Side-chain edits in a nanobody directed at a bacterial PqqD family protein

The surface covered by the nanobody comprised an exposed β-strand edge and the neighbouring helices of its target, a bacterial PqqD family protein. Nothing was assayed, and all structures and effects on binding were model predictions.

Target sequence: MEKNYIISKCDDSEFCFQPQGNSLIVLLDNDEKVCVLNETSRFLYENCSGKTVENLCKELFEIILDKESLSFDMLMNDCIEALQAMEESGLIRIKKG

Starting nanobody: QVQLQESGGGLVQAGGSLRLSCAASGNIDSIREMGWYRQAPGKEREFVAAILSEWVTEYADSVKGRFTISRDNAKNTVYLQMNSLKPEDTAVYYCASNRGEYWGQGTQVTVSS

The predicted pose of the binder on its target:
């Protein structure tokens, strides 16, 4: 169960951030690797610090305009996948609460 | 175990495009991310692109803006759209899961000048 885990951003002093439309491009590893966050994962990254996984996902769910085909459980699964991906890329840390 | 099968390689002129496919089978629930690596003759295998989730992708800087990785979860298939190809993109392209836990056999891409 990961919904009660707490999220923090990793140190970003060596990152380069480039907004591109609604997406965010993050240059890592001395500008040799580019991580691309779409609009949704960008929201998660920009709003994640100090929040539980569940609370961050609730914030995202509140701003989604088209909820007709999307349950909160489906959204939370996608959010968890994206948060785990950002942790693997070195953008965030996820800790047991 | 996971099996990965690449397709879509070939010969193309500089400035052209190719689309690579990688179909995954077996224990696909264990796959956290899928990606592409490449190896040119006499060089080390290098990272090209990965799709870590529906919303998060990674690229080598040398291919950003020219290559696009995408996923079709219904087909358990990952694609690499390669545009504006250059002779230096010539290599065997390997599909990989979980940053190299499983590998495909590779598909040759040759870009002529």
């Amino acid at each position: 169960m990961e919904k009660n885990y707490i999220i923090s951003k990793c140190d970003d002093s060596e990152f380069c951030f480039q907004p591109q439309g609604n997406s965010l491009i993050v240059l890592l590893d001395n500008d040799e690797k580019v991580c691309v966050l779409n609009e949704t994962s960008r929201f998660l990254y920009e709003n994640c610090s100090g929040k539980t996984v569940e609370n961050l996902c609730k914030e995202l769910f509140e701003i989604i305009l088209d909820k007709e085909s999307l349950s909160f459980d489906m959204l939370m699964n996608d959010c968890i996948e994206a948060l785990q991906a950002m942790e693997e890329s070195g953008l965030i840390r996820i800790k047991k609460g | 175990q996971v099996q990965l099968q690449e397709s879509g390689g070939g010969l193309v002129q500089a400035g052209g495009s190719l689309r690579l496919s990688c179909a995954a089978s077996g224990n696909i629930d264990s796959i956290r991310e899928m990606g592409w690596y490449r190896q040119a003759p006499g060089k080390e295998r290098e990272f090209v692109a990965a799709i870590l989730s529906e919303w998060v992708t990674e690229y080598a800087d040398s291919v950003k803006g020219r290559f696009t990785i995408s996923r079709d979860n219904a087909k358990n298939t990952v694609y690499l759209q390669m545009n504006s190809l250059k002779p230096e993109d010539t290599a065997v392209y390997y599909c990989a899961s979980n940053r190299g836990e499983y590998w495909g056999q590779g598909t040759q891409v040759t870009v002529s000048s």

Residues were numbered sequentially along each chain, without an antibody scheme. Initially, the backbones of binder Trp55, Thr57 and Tyr59 in CDR2 and Asp61 in the framework were hydrogen-bonded to those of target Asn38, Val36, Val34 and Glu32, respectively. CDR2 side chains also met the target helix carrying Asp78 to Ser89. In each round, a script chose edits to the best design so far, called the template.

Round 1. Leu52Pro/Glu54Gln/Trp55Phe altered CDR2. Leu52 had touched target Ala85 and Glu88, Glu54 had grazed target Asn38 and Glu81, and Trp55 had filled a target pocket lined by Asn38, Thr40, Leu44, Leu60, Asp78, Cys79 and Ala82. Introducing these edits gave a large improvement in predicted binding, and the variant became the template. Gln54 made a hydrogen bond to target Asp78 and a backbone hydrogen bond to Glu81. Phe55 kept the backbone bonds but no longer reached target Leu44, Leu60 or Cys79. Pro52 stayed against target Ala85, and binder Ser53 gained contact with target Ala82. Removing a negative charge beside an acidic helix probably helped, and proline may have stiffened the loop, but no edit was tested alone.

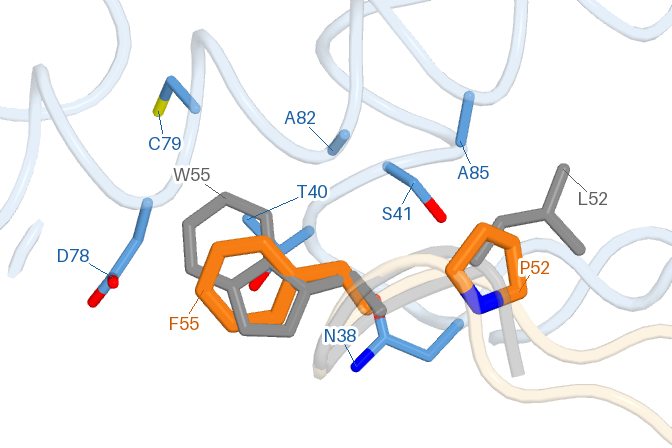
Trp55Phe and Leu52Pro near target Asn38, Asp78, Ala82 and Ala85, with old side chains gray, new ones orange and target residues blue. In every panel, a dashed line is a polar contact in that particular model; the text counts only contacts that most of the models share.

Round 2. Phe55Trp/Thr57Ile changed the ring lying against target Asn38, Thr40, Ser41, Asp78 and Ala82, and the threonine paired with target Val36. The resulting nanobody was predicted to be a far looser binder than the template. Both positions kept their backbone bonds, and Trp55 did not regain its original reach to target Leu44 or Leu60. The larger ring may have suited the altered loop poorly, but the contacts changed too little to explain the loss.

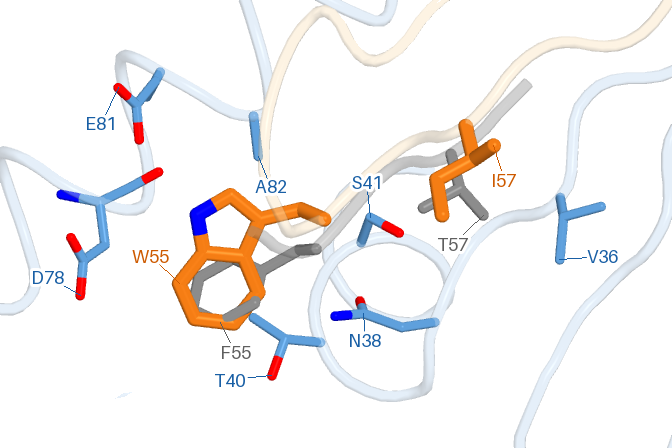
Phe55Trp and Thr57Ile beside target Val36, Asn38, Asp78 and Ala82.

Round 3. Phe55Lys/Glu58Ser/Tyr59Val replaced the pocket ring and residues along the paired strand. Glu58 had formed a salt bridge with target Lys33, touched Cys35 and hydrogen-bonded to Ser89, while Tyr59 had rested on target Val36. Against the template, the variant likely lost on binding, by a wide computed margin. It could not be placed reliably on the target. Burying a lysine charge and giving up the salt bridge were both plausible costs.

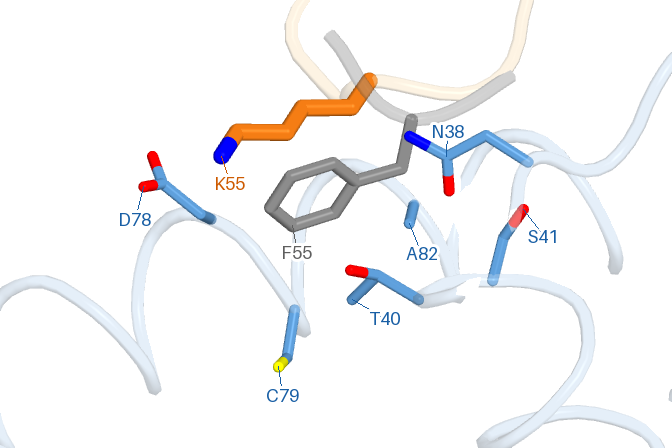
Phe55Lys overlaid on the template pose, among target Asn38, Thr40, Asp78 and Ala82.

Round 4. Ser53Pro/Tyr59Phe changed the serine touching target Glu81 and Ala82 and the tyrosine covering target Val36. Following these edits, predicted binding was sharply reduced. The binder's orientation was uncertain. A proline directly after binder Pro52 may have distorted the loop, although a role for the tyrosine hydroxyl could not be excluded.

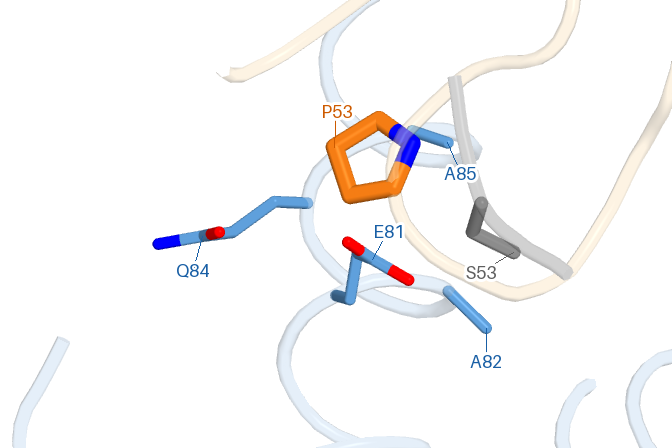
Ser53Pro overlaid on the template pose, beside target Glu81, Ala82, Gln84 and Ala85.

Round 5. Phe55Trp/Thr57Ile/Asn98Gly combined the pocket and strand edits of round 2 with an edit at CDR3 Asn98, which had no persistent target contact. Introducing them produced a steep decline in modelled binding. No dependable complex emerged. Glycine, which makes a backbone more flexible, evidently did not compensate for the other edits.

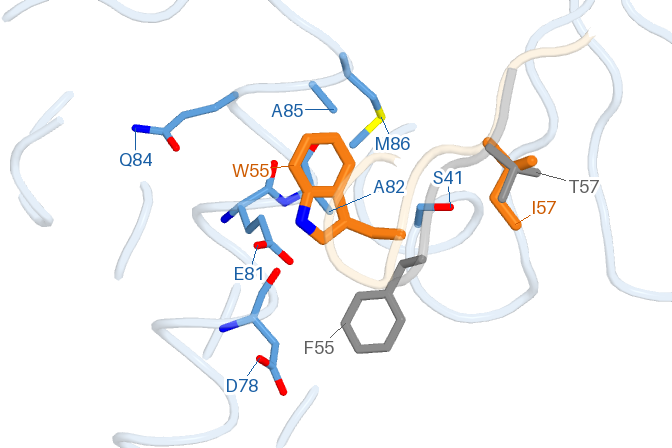
Phe55Trp and Thr57Ile superposed on the template pose, with target Ser41, Asp78, Ala82 and Met86.

Round 6. Phe55Trp/Val56Ile/Thr57Ile joined the same pair to an enlargement of Val56, which had nestled among target Leu37, Ala82 and Ala85. The result was expected to bind much more loosely than the template. Its contacts could not be assigned. An extra methyl group might have crowded the space between strand and helix, but the accompanying pair had already fared badly without it.

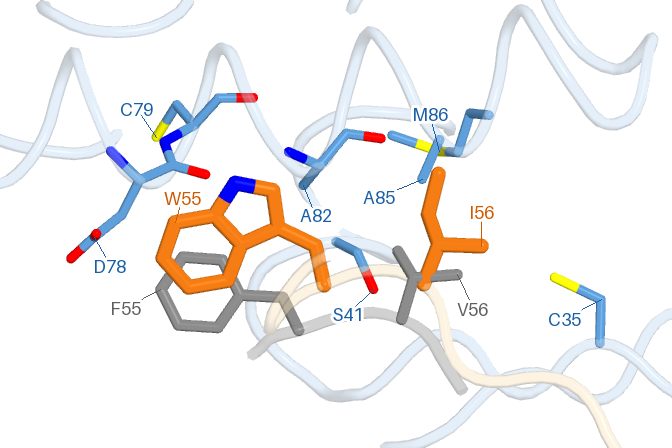
Phe55Trp and Val56Ile superposed on the template pose, near target Cys35, Asp78, Ala82 and Ala85.

Round 7. Ser53His/Phe55His/Thr57Phe altered the residues that met target Glu81 and Ala82, the pocket, and the target Val36 backbone, respectively. Against the template, this combination was predicted to lose heavily on binding. The model gave no trustworthy arrangement. Histidine may have been too polar to replace phenylalanine, and the new rings at binder positions 53 and 57 may have lacked room.

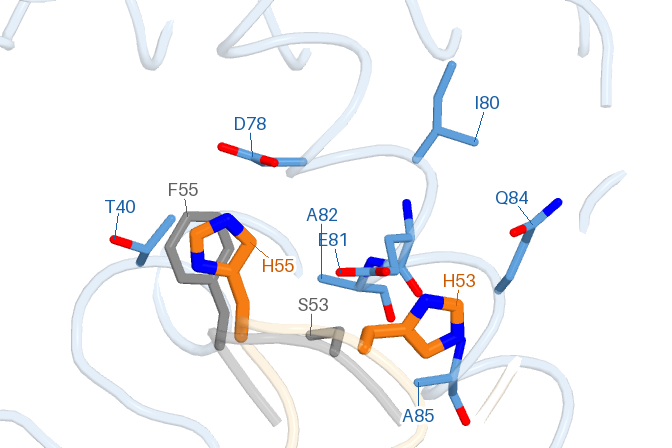
Phe55His and Ser53His placed in the template pose, near target Thr40, Asp78, Glu81 and Ala82.

Round 8. Tyr59Ala/Arg99Pro removed the ring over target Val36 and a CDR3 arginine. Arg99 had bridged to target Glu88 in the starting design, but in the template it merely lay near the similarly charged target Lys33. Following the edits, computed binding was greatly reduced. The interface was left undefined. Uncovering target Val36 or constraining CDR3 could have outweighed any relief of repulsion.

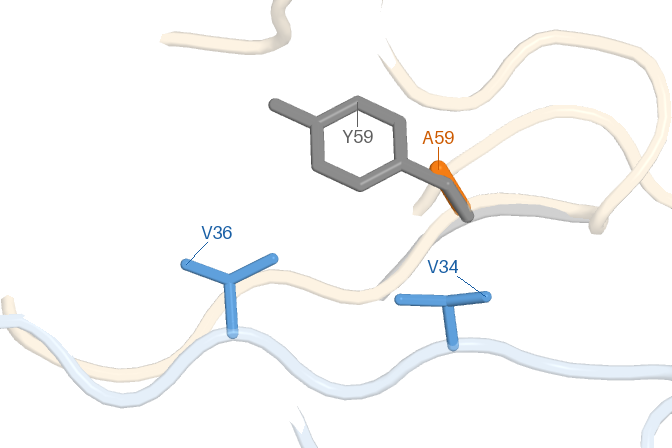
Tyr59Ala placed in the template pose, opposite target Val34 and Val36.

Round 9. Thr57Ile/Glu58Pro fell within the paired strand, where the old residues had bonded to target Val36 and engaged target Lys33, Cys35 and Ser89. Introducing the pair brought a large decline in predicted binding. No binding geometry was established. Proline generally fits β-strands poorly, so it may have disturbed the pairing as well as removing the glutamate's polar contacts.

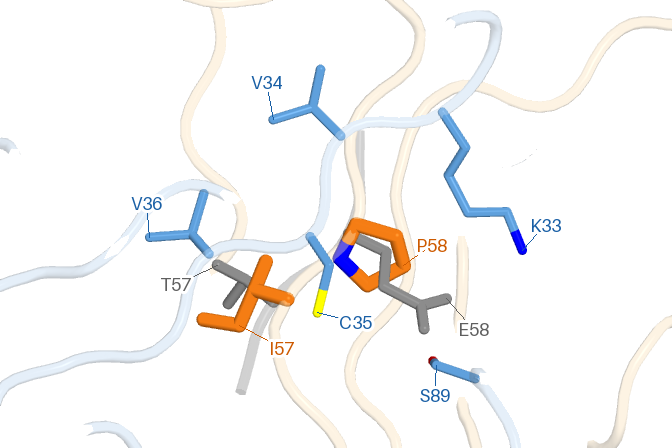
Glu58Pro and Thr57Ile overlaid on the template pose, along target Lys33 to Val36 and near Ser89.

Round 10. Asp29Glu/Gln54Gly/Arg99Lys involved every CDR. Asp29 had made no lasting target contact, Gln54 had bonded to target Asp78 and Glu81, and Arg99 had lain near target Lys33. The resulting design was modelled as a far weaker binder than the template. Its position on the target was unresolved. Glycine offered no side chain to target Asp78 and may have loosened CDR2, although this round alone could not separate the edits.

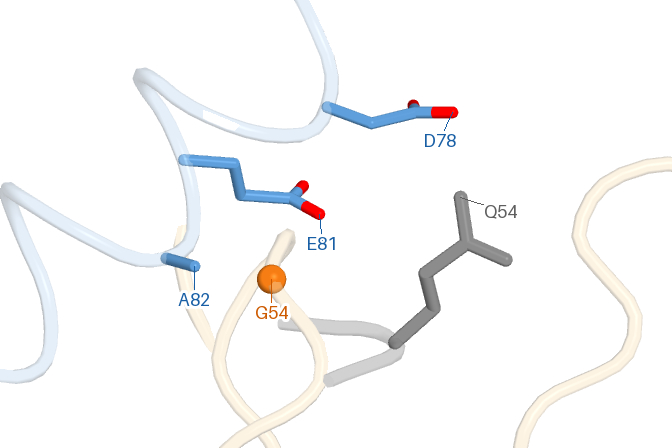
Gln54Gly overlaid on the template pose, facing target Asp78, Glu81 and Ala82.

Round 11. Gln54Gly/Phe55Met/Arg99Lys changed the partner of target Asp78, the pocket ring and the arginine near target Lys33. Against the template, the predicted result was a substantial loss of binding. No reliable contacts were obtained. Methionine is hydrophobic but flexible, and next to a glycine it may have anchored the loop less firmly than a flat ring.

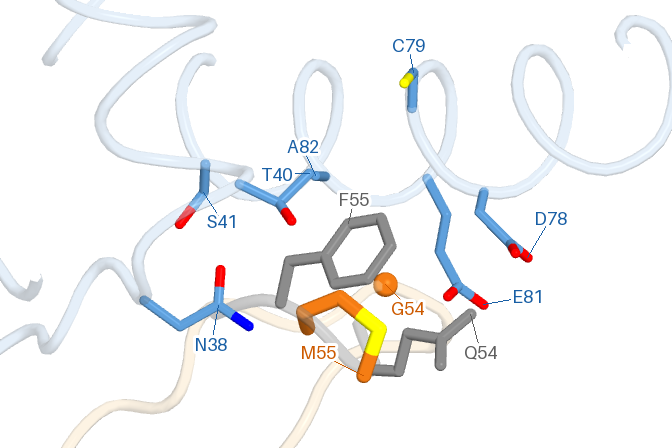
Phe55Met and Gln54Gly superposed on the template pose, with target Asn38, Thr40, Asp78 and Glu81.

Round 12. Asp29Glu/Gln54Leu/Arg99Lys repeated the CDR1 and CDR3 edits of round 10, with leucine replacing the glutamine bonded to target Asp78. Following these edits, expected binding was severely reduced. The modelled placement was doubtful. Leucine approaches glutamine in size but has no hydrogen-bonding group in its side chain, which suggested that bulk alone was insufficient there.

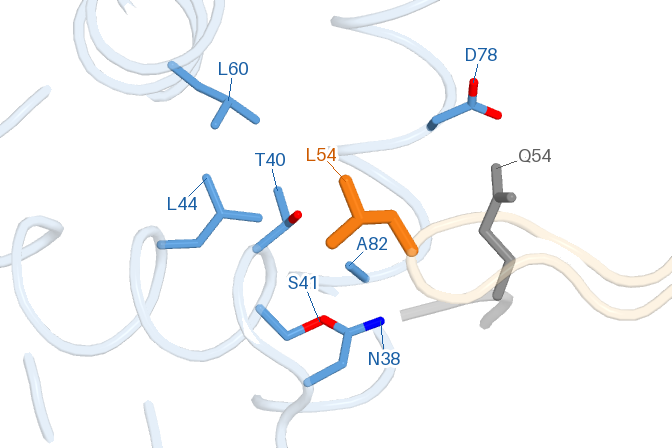
Gln54Leu with target Asn38, Thr40, Leu44, Leu60 and Asp78.

Round 13. Phe55Leu/Glu58Gly/Tyr59Phe trimmed the side chains that had occupied the pocket, bridged to target Lys33 and covered target Val36. Introducing them led to a pronounced decline in computed binding. The nanobody adopted no well-defined orientation. Leucine may have filled the pocket less completely, while glycine removed the glutamate side chain and possibly destabilized the strand.

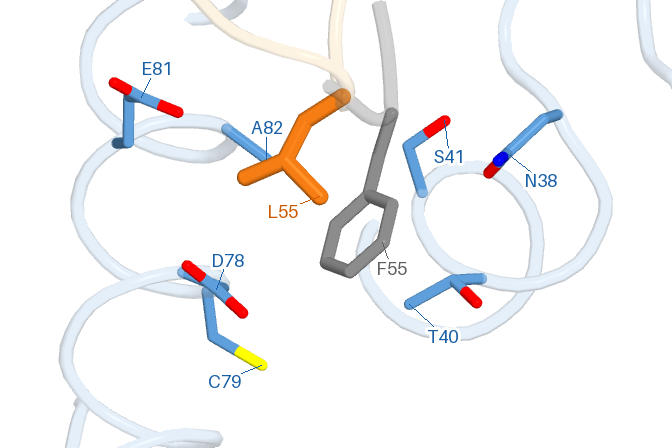
Phe55Leu superposed on the template pose, among target Asn38, Ser41, Asp78 and Ala82.

Round 14. Pro52Met/Gln54Gly/Arg99Lys replaced the proline against target Ala85, the glutamine bonded to target Asp78 and the arginine near target Lys33. The product was predicted to be a much looser binder than the template. Its interface could not be described with confidence. Losing a proline while gaining a glycine plausibly left CDR2 too mobile.

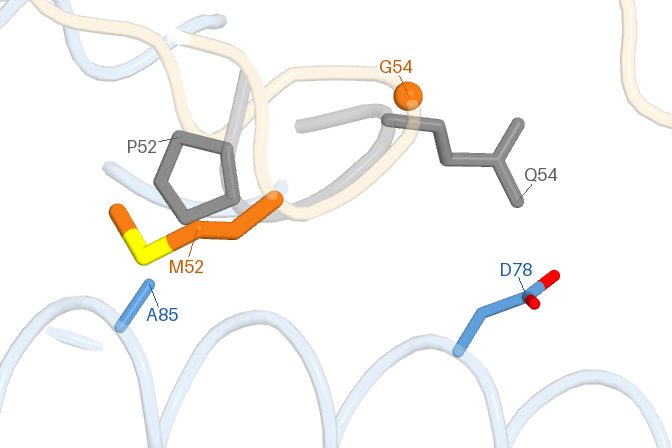
Gln54Gly and Pro52Met placed in the template pose, beside target Asp78 and Ala85.

Round 15. Asp29Glu/Arg99Lys preserved the charges of Asp29, which had no stable target partner, and Arg99, which had sat near target Lys33. Against the template, the pair was predicted to win on binding, and it was carried forward as the new template. Glu29 still made no regular contact. Lys99 brushed target Glu88 and was no longer close to target Lys33, although binder Glu33 now approached the like charge of target Glu88. Reduced repulsion between positive charges may have helped, but the contacts gave no clear explanation. Rounds 10 and 12 differed from this design only at binder position 54, which tied their large predicted losses to replacing Gln54.

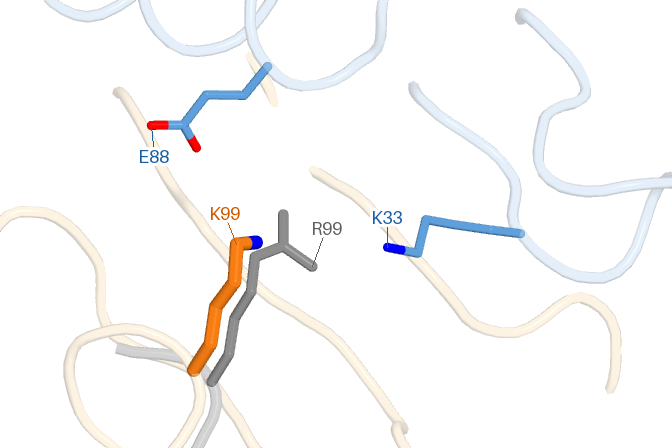
Arg99Lys with target Lys33 and Glu88.

Round 16. Ser53Arg/Glu58Phe enlarged the serine beside target Glu81 and Ala82 and replaced Glu58. In the new template, that glutamate had touched target Lys33 and Cys35 and bonded to Ser89, without the earlier salt bridge. Following the edits, predicted binding was strongly reduced. The complex was too uncertain to interpret. Arginine may have been too bulky despite the acidic helix nearby, and phenylalanine could not supply the hydrogen bond.

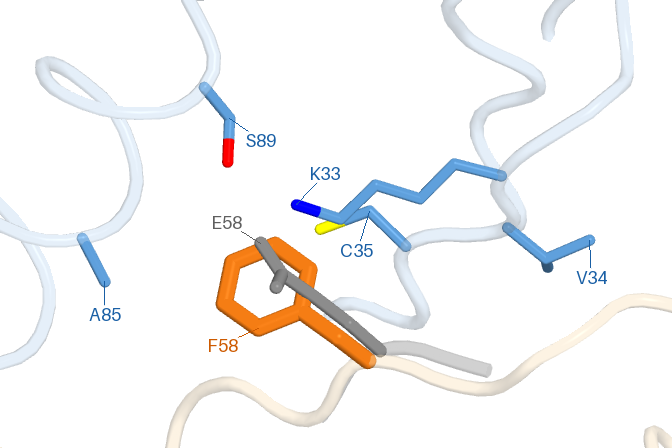
Glu58Phe near target Lys33, Cys35, Ala85 and Ser89.

Round 17. Ser53Gly/Phe55Ile changed the serine against the target helix and the ring touching target Asn38, Thr40, Asp78 and Ala82. Introducing these edits gave a major decline in modelled binding. No credible docking was found. A β-branched isoleucine may have matched the pocket poorly, and glycine may have relaxed the loop that presented it.

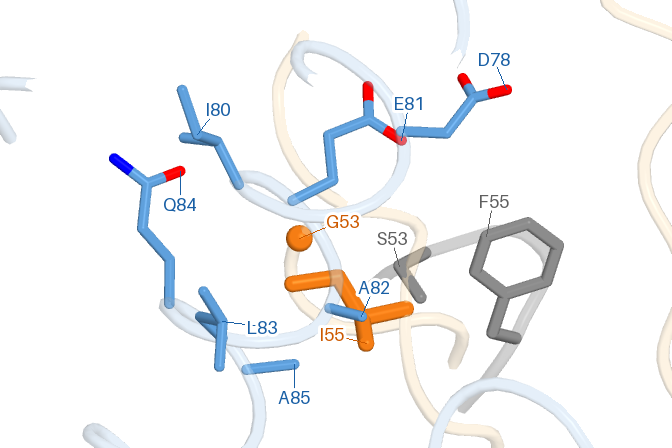
Phe55Ile and Ser53Gly overlaid on the template pose, near target Asp78, Glu81, Ala82 and Ala85.

Round 18. Gln54Asn/Lys99Asn shortened the side chain bonded to target Asp78 and neutralized the lysine in light contact with target Glu88. The resulting nanobody was computed to bind far more loosely than the template. Its placement remained ambiguous. Asparagine retained the amide but, being a methylene shorter, may not have reached its partner. The lost positive charge could also have contributed.

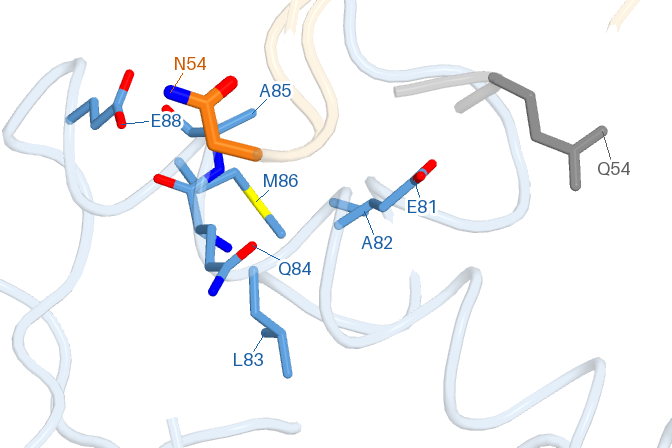
Gln54Asn superposed on the template pose, with target Glu81, Ala82, Ala85 and Glu88.

Round 19. Ser53Tyr/Glu58Leu/Lys99Tyr replaced polar residues that had met target Glu81 and Ala82, target Lys33, Cys35 and Ser89, and target Glu88, respectively. Against the template, the variant likely lost on binding, and the predicted gap was large. No new contacts could be trusted. Crowding at the helix and loss of the bond to target Ser89 were possible causes.

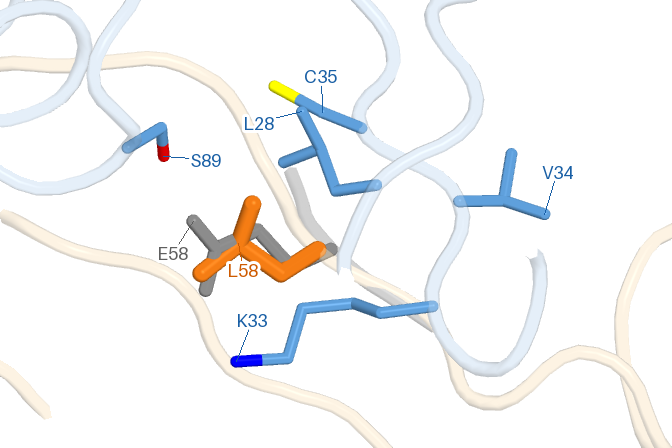
Glu58Leu placed in the template pose, near target Leu28, Lys33, Cys35 and Ser89.

The best design overall came from round 15 and carried Asp29Glu/Leu52Pro/Glu54Gln/Trp55Phe/Arg99Lys. Its predicted binding was far better than that of the starting nanobody, and its interface was modelled with confidence.

Final nanobody: QVQLQESGGGLVQAGGSLRLSCAASGNIESIREMGWYRQAPGKEREFVAAIPSQFVTEYADSVKGRFTISRDNAKNTVYLQMNSLKPEDTAVYYCASNKGEYWGQGTQVTVSS

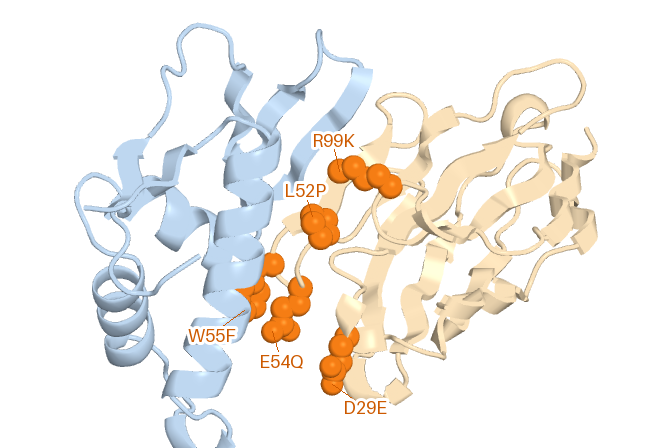
The whole final complex, with the target pale blue, the binder pale orange and the side chains that differ from the start as orange spheres.

The predictions favored a binder that paired with the target strand through the backbones of positions 55, 57, 59 and 61 while fitting CDR2 against the acidic helix. The best-supported side-chain preference was binder Gln54, a long, neutral hydrogen-bond donor for target Asp78 that neither glycine nor leucine could replace. Other preferences rested on combined edits and were less certain. They were a rigid Pro52 and a small Ser53 against the helix, a phenyl ring at position 55 for the pocket, and a compact hydrophobic Val56 between strand and helix. Along the binder strand, the predictions favored keeping Thr57, a polar Glu58 facing target Lys33 and Ser89, and an aromatic Tyr59 over target Val36.

At the margins, binder Arg71 formed a salt bridge with target Glu81, and binder Phe47 and Lys64 touched target Lys33 and Val34, although none of these framework positions was varied. Binder Glu29 and Lys99 were favored as a pair. The predictions argued against adding proline or glycine within binder positions 53 to 58, placing bulky residues at 53, exchanging the phenyl ring at 55 for a larger, polar or aliphatic side chain, and removing the hydrogen-bonding groups at 54 and 58.